Side-chain chemistry of a minibinder for A-type ATP synthase subunit D

A helical surface that mixes nonpolar and charged side chains poses a double problem: a binder must shield the nonpolar groups from water without stranding the charges beside them. Such a site was the target here, on A-type ATP synthase subunit D from Candidatus Altarchaeota.

Target sequence: MADIIEGIHPTRMELLEINKKVVLAVKGHKLLKEKRDTLMTEFLGVIEEAKGLRSGVIESMEKAYDDLIAAEAVMSSSDVQSIANSIPESKRVDITLRNVMGVRIPQMSLESSQEAAASWEYRTPMSTAKIDDSVESFNAVLKKLIKLVEVEETILRLGEEIKKTKRRVNSLEHRMIPRLEVTQFYINMRLEEIERETFSSLKAVKRKKERERKQHEENSSL

Starting minibinder, 64 residues: MTDAEFDLLADLADRYGLPPALDLVLMMRESARRAGRRLLDDPDDDPNDEFGRAWRAWYDYPRQ

Predicted structure:
Amino acid sequence: MADIIEGIHPTRMELLEINKKVVLAVKGHKLLKEKRDTLMTEFLGVIEEAKGLRSGVIESMEKAYDDLIAAEAVMSSSDVQSIANSIPESKRVDITLRNVMGVRIPQMSLESSQEAAASWEYRTPMSTAKIDDSVESFNAVLKKLIKLVEVEETILRLGEEIKKTKRRVNSLEHRMIPRLEVTQFYINMRLEEIERETFSSLKAVKRKKERERKQHEENSSL
Amino acid sequence: MTDAEFDLLADLADRYGLPPALDLVLMMRESARRAGRRLLDDPDDDPNDEFGRAWRAWYDYPRQ
């Protein structure tokens, strides 16, 4: 049940203020519901994209693992580990932000120019075609995983914004708007009562003046 | 991803010496998983509306 806003004075000015607040709250409620629905559509679409990406990552992981096992079968685990230890660790993930309906979402990518250089360095005569295949497969997994993380983070941030928007819609719908509307109704009714009292008082004053005029005329005729 | 598939990724990372980019990606994914669980535990949400159902289905998806 909605409560009247405390401290209300039934004036024409207060009625104008409450009318403005009701209009703004109703308009805001409609806009937030539209935002919620649009965010929900985007949220569900990104979830479907993420499911597809997960399948791709899993397939790439299986291939990379098979390629690693093949490399270890041709060399030895210690030889593979020695080559792995010689690979530069300078790969970076670039993170930028984009704005989708007020939600700041990360865009992530690998630095491609440094990756090309690192890939070239381990292709010495001491490496085999099997280790080259394994490194290529691993890099493919990494690229897909970065995209998957980007998409999963997007899902989380859209979910957070949907929750915030739902709370705002709920607050407007069940608390703020009902409180404002009851207050609006109260002020309007009080002002109508005051106007009726004023009209009745004006009629009483007019009748009193009429009686006084008649009494004055009667006294003058004697 | 399922737990078994995540373990496969962890094994690959160990065998390749875990480049810094992969470490960051794994850390970000675990952080997002934890944040998602905290969102499920919010008592102010209606768990039966369209969002609540979709969110739980997504959060539980990798665990199957």
């Amino acid at each position: 049940m909605a409560d009247i806003i405390e401290g209300i004075h039934p004036t024409r000015m207060e009625l104008l203020e409450i009318n403005k607040k009701v209009v703004l709250a109703v308009k805001g409620h409609k806009l937030l519901k539209e935002k919620r629905d649009t965010l929900m559509t985007e949220f569900l679409g990104v979830i479907e994209e993420a499911k597809g990406l997960r399948s791709g990552v899993i397939e790439s992981m299986e291939k990379a693992y098979d390629d690693l096992i093949a490399a270890e079968a041709v060399m030895s685990s210690s030889d593979v580990q020695s080559i792995a230890n010689s690979i530069p660790e300078s790969k970076r993930v670039d993170i930028t932000l984009r704005n989708v309906m007020g939600v700041r979402i990360p865009q992530m990518s690998l630095e491609s120019s440094q990756e090309a250089a690192a890939s070239w360095e381990y292709r010495t005569p001491m490496s085999t075609a099997k280790i080259d295949d394994s490194v290529e497969s691993f890099n493919a997994v990494l690229k897909k995983l970065i995209k998957l993380v980007e998409v999963e983070e997007t899902i989380l941030r859209l979910g957070e914004e949907i929750k915030k928007t739902k709370r705002r819609v709920n607050s407007l719908e069940h608390r703020m708007i009902p409180r404002l509307e009851v207050t609006q109704f109260y002020i309007n009714m009080r002002l109508e009562e005051i106007e009726r009292e004023t009209f009745s008082s004006l009629k009483a004053v007019k009748r009193k003046k009429e009686r006084e005029r008649k009494q004055h005329e009667e006294n003058s005729s004697l | 991803m399922t737990d078994a598939e995540f373990d496969l990724l962890a094994d690959l990372a160990d065998r390749y010496g875990l480049p810094p980019a992969l470490d960051l990606v794994l850390m970000m994914r675990e952080s997002a998983r934890r944040a998602g669980r905290r969102l499920l535990d919010d008592p102010d949400d209606d768990p039966n509306d369209e969002f609540g159902r979709a969110w739980r289905a997504w959060y539980d998806y990798p665990r199957q």

All structures were computed, and each effect on binding reflects how a structure prediction model scored the interface, with nothing measured. The binder had three helices. Each mutant was made from, and compared with, the best design so far, called the parent. Mutations always refer to the binder.

1. D49W/Y61Q was a far poorer predicted binder than the starting design. In the parent, loop residue D49 formed a salt bridge with target K166, and Y61 in helix 3 lay against target K51 and R54. The mutant could not be placed reliably on the target. Losing the charge, the tyrosine ring or both may have been responsible.

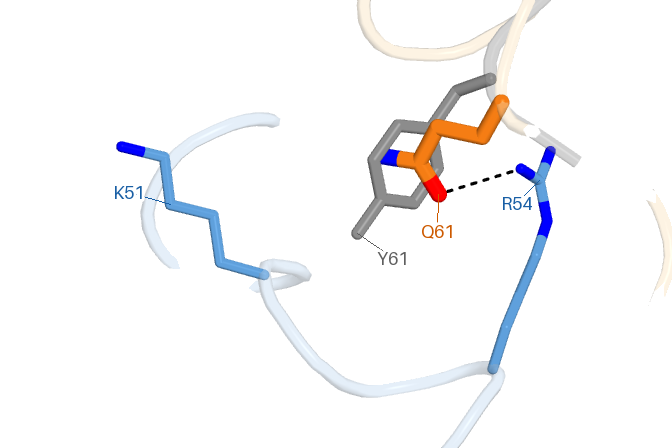
Y61Q near target K51 and R54, with the old side chain gray, the new one orange and target residues blue. Dashes in these pictures mark polar contacts in a single prediction; the description keeps to bonds found in a majority of the models.

2. F51N/W55S was far inferior by the score. Both original rings projected from helix 3: F51 met target M40, F43, G159, I162, K163 and K166, while W55 covered target F43, I155, L156 and G159. Small polar side chains presumably could not replace so much nonpolar surface, and no dependable binding arrangement emerged.

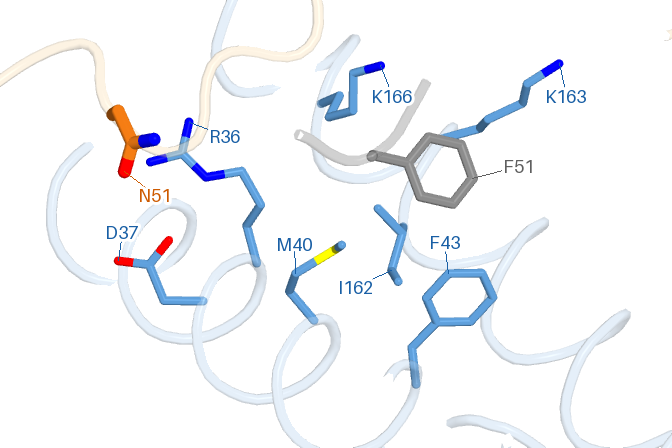
F51N, laid onto the parent's pose, near target M40, F43, I162, K163 and K166.

3. R29E/D45G was less likely to bind, by the model. R29 in helix 2, although close to the like charge of target R54, had touched target V149 and paired with E152. Glutamate turned that pair into two neighboring acids, while glycine removed the loop's salt bridge to target K163. Either electrostatic loss could explain the decline.

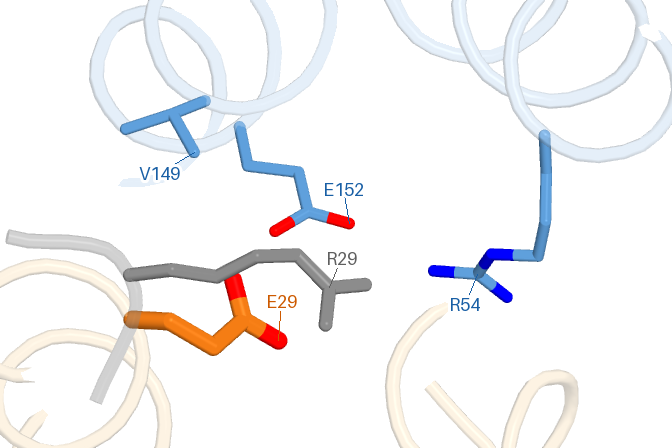
R29E beside target R54, V149 and E152.

4. Y16I/W55L scored about level with the starting design, which remained the parent. Y16 in helix 1 had touched target L68, S134 and F138 and hydrogen-bonded to S134; isoleucine retained only F138. Leucine at binder position 55 kept only target F43. Smaller side chains thus seemed tolerable here, perhaps because they were still nonpolar.

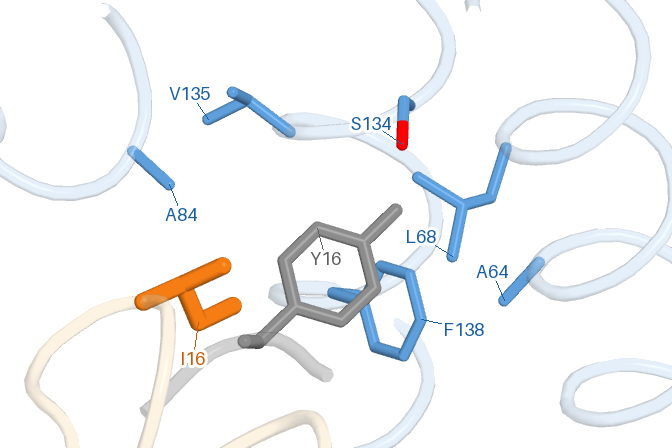
Y16I among target residues including L68, S134 and F138.

5. R38M/W55L was a better predicted binder and became the parent. R38 in helix 2 had lacked a stable partner, whereas methionine lay across target L156, G159, E160 and K163, with a backbone hydrogen bond to K163. Binder L55 again touched only target F43, and the binder shifted position. The flexible, nonpolar methionine may have taken over surface vacated by tryptophan, though neither mutation was tested alone.

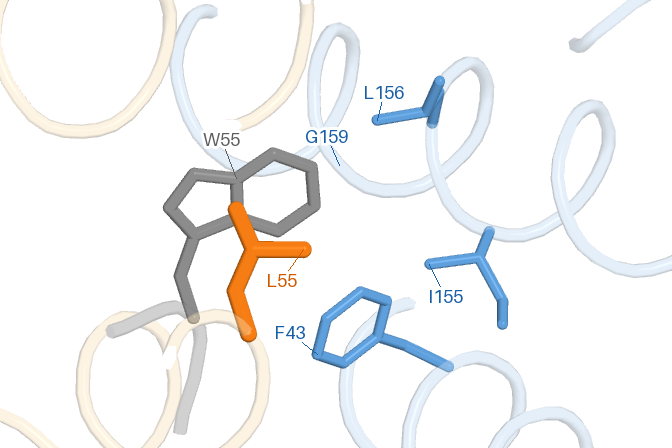
W55L facing target F43, I155, L156 and G159.

6. Y16I/L18G left predicted binding essentially unchanged and was not kept. Isoleucine again held target F138 while giving up L68 and S134, and glycine removed the contact of loop residue L18 with that same ring. Gains elsewhere, including a salt bridge from binder D42 to target R167, may have offset the losses.

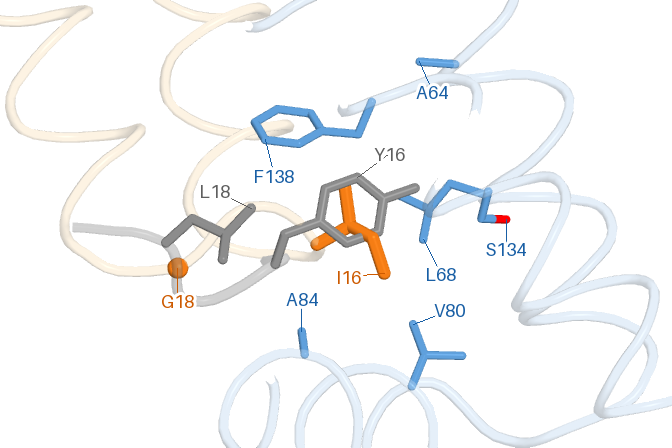
Y16I and L18G near target L68, S134 and F138.

7. E5Q/L24Q was about as likely to bind as the parent, by the model, and was set aside. Position 5 in helix 1 touched target I58 with or without its charge. In helix 2, L24 had rested on target L145, I146 and V149; glutamine instead hydrogen-bonded to the backbone of target V93. The binder moved, and its F6 and V25 reached target L145, possibly compensating for the leucine.

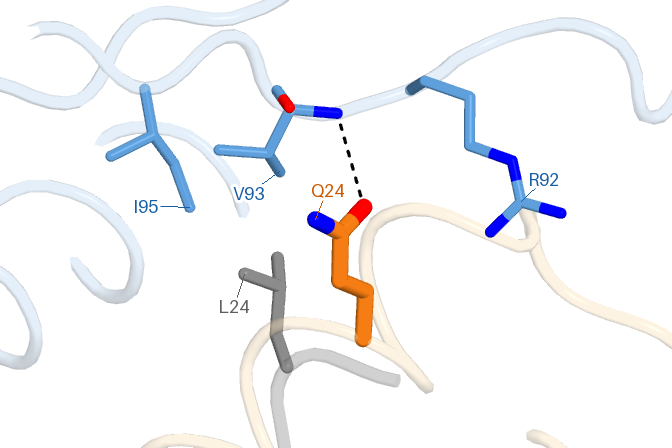
L24Q near target R92, V93 and I95, with the old binder laid onto the new pose.

8. D45S/F51H proved much inferior by the score. The parent's D45 had paired with target K163, and its F51 had sat among target M40, F43, G159, I162 and K163. The model found no convincing placement for the mutant. Histidine, though aromatic, may be too polar for this patch, but the missing aspartate could also have contributed.

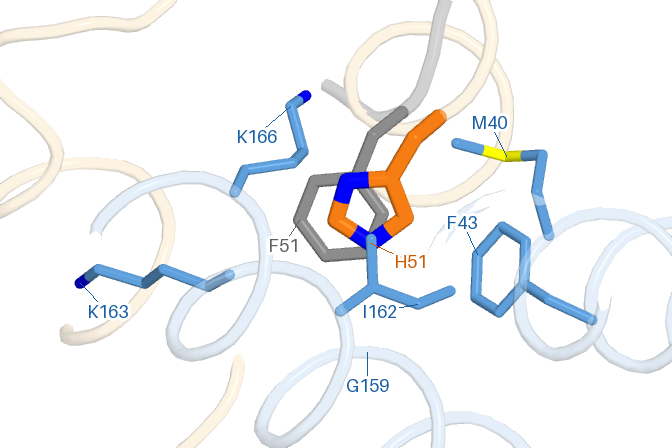
F51H among target M40, F43, G159, I162, K163 and K166.

9. M1V/D45N gave a poorer predicted binder. The binder's first residue moved from target R54 to V57 as the whole binder shifted. Asparagine at position 45, similar to aspartate in shape but neutral, lost the salt bridge to target K163 and found no lasting substitute. This suggested a role for the loop's charge, although the two mutations were not separated.

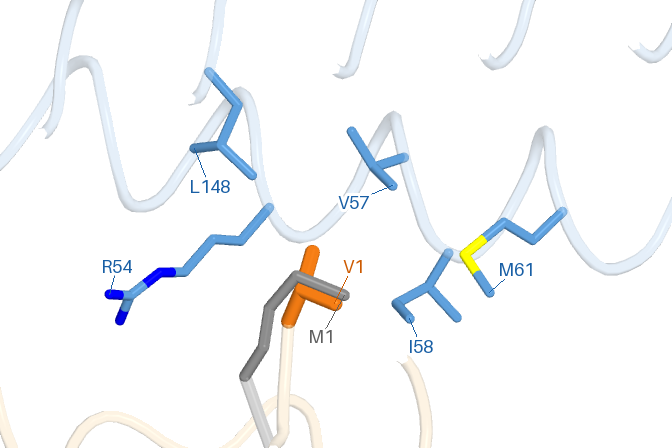
M1V near target R54, V57, I58, M61 and L148.

10. M28F/E50Y was inferior to the parent by the score. Phenylalanine in helix 2 kept methionine's contacts with target L145, L148 and V149 and added E152. In helix 3, E50 had touched target M40 and L44, but tyrosine only grazed M40. The salt bridge from binder D45 to target K163 also disappeared, so the bulkier rings may have disturbed the fit elsewhere.

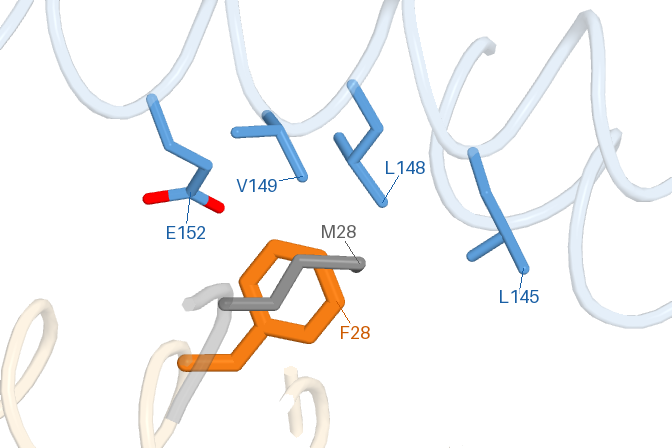
M28F against target L145, L148, V149 and E152.

11. Y16R/D42R made binding much less likely, by the model. Arginine at position 16 kept only target F138, bringing a charged side chain to a nonpolar ring. Loop residue D42 had lain just within reach of target K163 and R167, and its replacement brushed K163, a like charge. Salt bridges from binder R15 and D45 were lost too. Either new positive charge could have been costly.

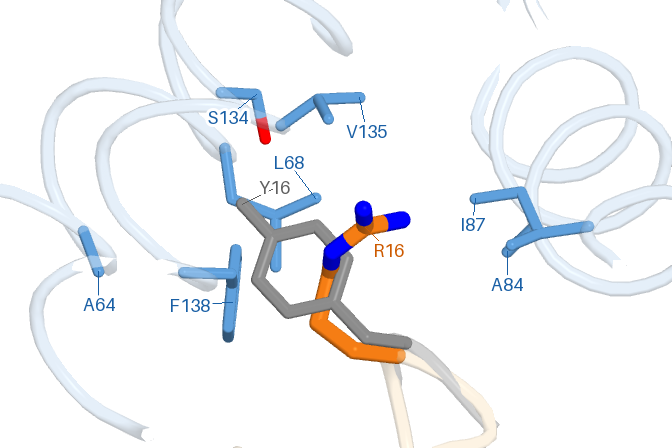
Y16R near target L68, S134, V135 and F138.

12. P20A/P62L was superior by the score, and both mutations were carried forward. Position 20 in helix 2 had no persistent target contact before or after. In helix 3, leucine reached target R54, which proline had not, and binder S31 gained a hydrogen bond to target E152. Because proline lacks a backbone amide hydrogen, replacing it may also have let either helix settle differently.

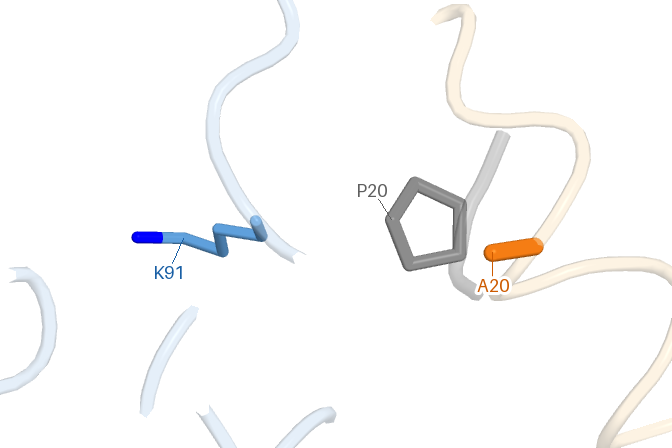
P20A with target K91.

13. R33E/Q64S made no appreciable difference to the score, and the parent stood. Neither position 33 in helix 2 nor position 64 at the chain's end engaged the target steadily, before or after. The charge reversal was probably tolerated because it lay outside the interface.

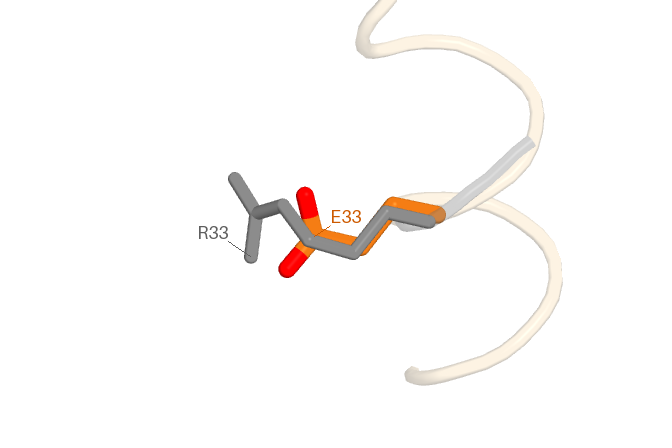
R33E, with no target residue close enough to be drawn.

14. With S31D/L55W, the design became a poorer predicted binder. The restored tryptophan reached target L156 and G159 as well as F43, but binder M38 lost its contact with target L156. In helix 2, aspartate touched that leucine, gave up serine's hydrogen bond to target E152 and approached target E153. Repulsion between acids was a plausible cause, as was competition between binder W55 and M38 for the same surface.

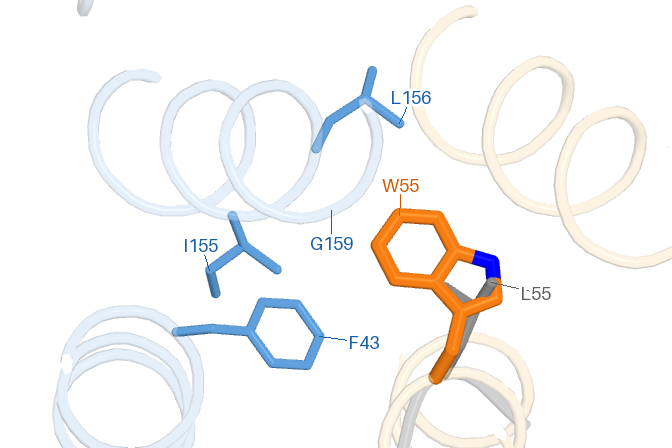
L55W beside target F43, I155, L156 and G159.

15. The model rated A21I/M38K less likely to bind. In helix 2, A21 had only skimmed target F138, L142 and L145, whereas M38 had covered target L156, G159, E160 and K163. Neither replacement held a contact, and the binder shifted. Lysine, like the original arginine, may have favored water over a patch beside target K163, although the larger isoleucine could also have moved the helix.

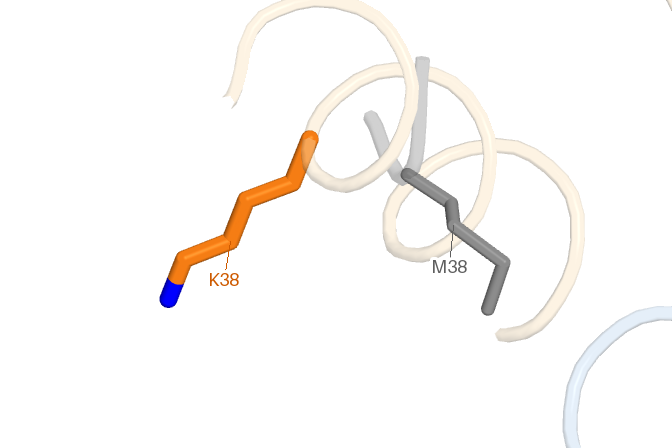
M38K, with the old binder laid onto the new pose and no target residue close enough to be drawn.

16. By the score, Y16I/L62R was inferior. Isoleucine lost tyrosine's hydrogen bonds to target S134 and its contact with V135. Arginine exchanged leucine's packing against target R54 for a backbone hydrogen bond to it and a salt bridge with target E152. Since Y16I had appeared in two neutral mutants, suspicion fell on L62R, though the tyrosine may have mattered more in this parent.

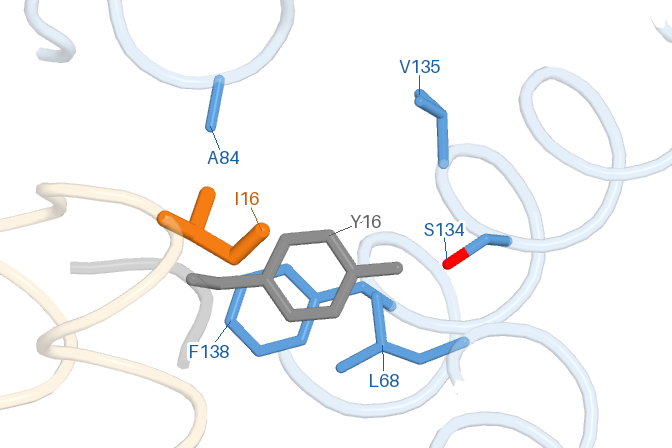
Y16I beside target L68, A84, S134, V135 and F138.

17. L12I/M28N yielded a poorer predicted binder. L12 in helix 1 had fitted among target M61, A64, Y65 and F138, but isoleucine, which branches nearer the backbone, reached only F138. Asparagine hydrogen-bonded to target R54 and E152 while abandoning methionine's contacts with L145 and L148. The polar bonds apparently did not repay the nonpolar packing lost at the two sites.

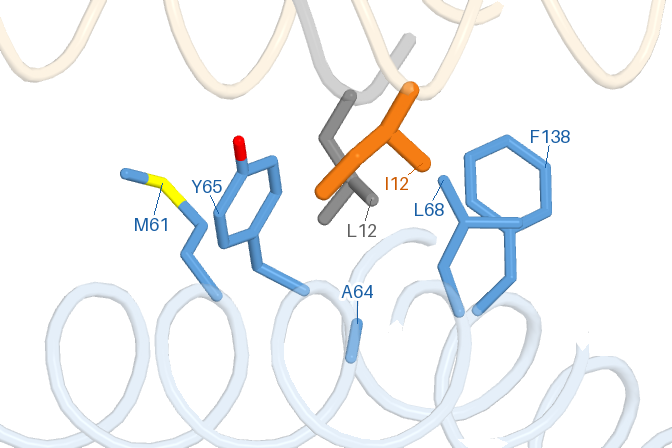
L12I among target M61, A64, Y65, L68 and F138.

18. F6L/Q64S was more likely to bind, by the model, and became the parent. F6 in helix 1 had made only glancing contact with target R54, and leucine had no steady partner. Target R54 gained a backbone hydrogen bond from the previously unengaged binder position 64 and a salt bridge with binder E5. Q64S had made no such contact in mutant 13, so removing the ring may have allowed a rearrangement around this arginine.

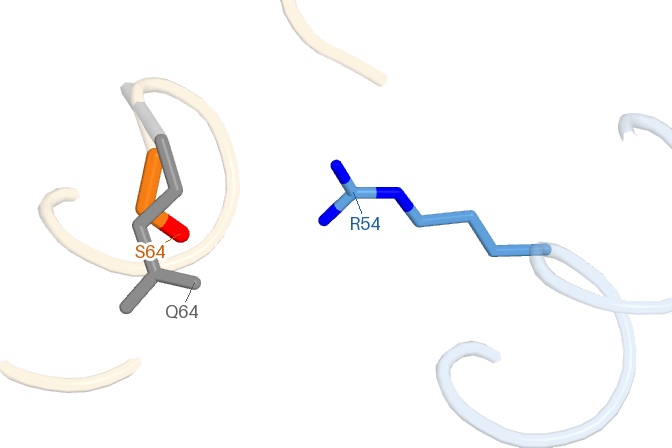
Q64S beside target R54.

The best design was mutant 18, which carried F6L/P20A/R38M/W55L/P62L/Q64S. It was a far better predicted binder than the starting design, and its interface was modelled with confidence.

Final sequence: MTDAELDLLADLADRYGLPAALDLVLMMRESARRAGRMLLDDPDDDPNDEFGRALRAWYDYLRS

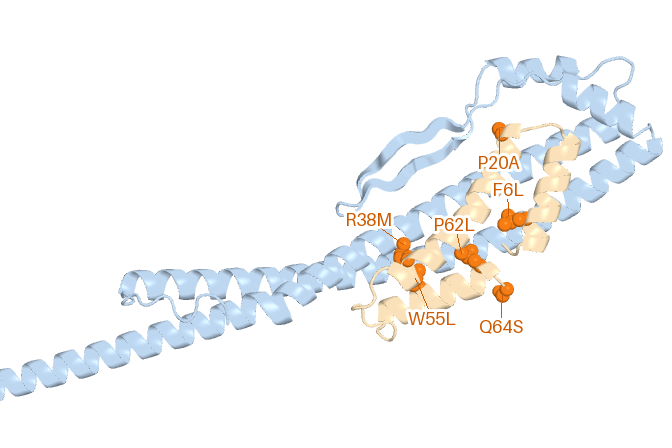
The final complex, with the target pale blue, the binder pale orange and side chains that differ from the start as orange spheres.

Overall, the predictions favored nonpolar contacts from all three binder helices, although paired mutations left the role of each position an inference. In helix 3, they favored phenylalanine at 51 against target M40, F43 and I162, with leucine sufficient at 55; binder W58, never varied, covered target I47 and I155. In helix 2, methionine suited position 38, over target L156 and G159, and position 28, over target L145 and L148. In helix 1, leucine suited 12, and tyrosine, or in some parents isoleucine, suited 16, both against target F138.

Around these contacts, the predictions favored an acidic binder residue 45 near target K163 and K166, serine at 31 for target E152, and leucine at 62 and serine at 64 near target R54. They disfavored mutants that put polar side chains at binder positions 28 or 51, positive charges at 16, 38, 42 or 62, or acids at 29 or 31, beside the target's E152 and E153.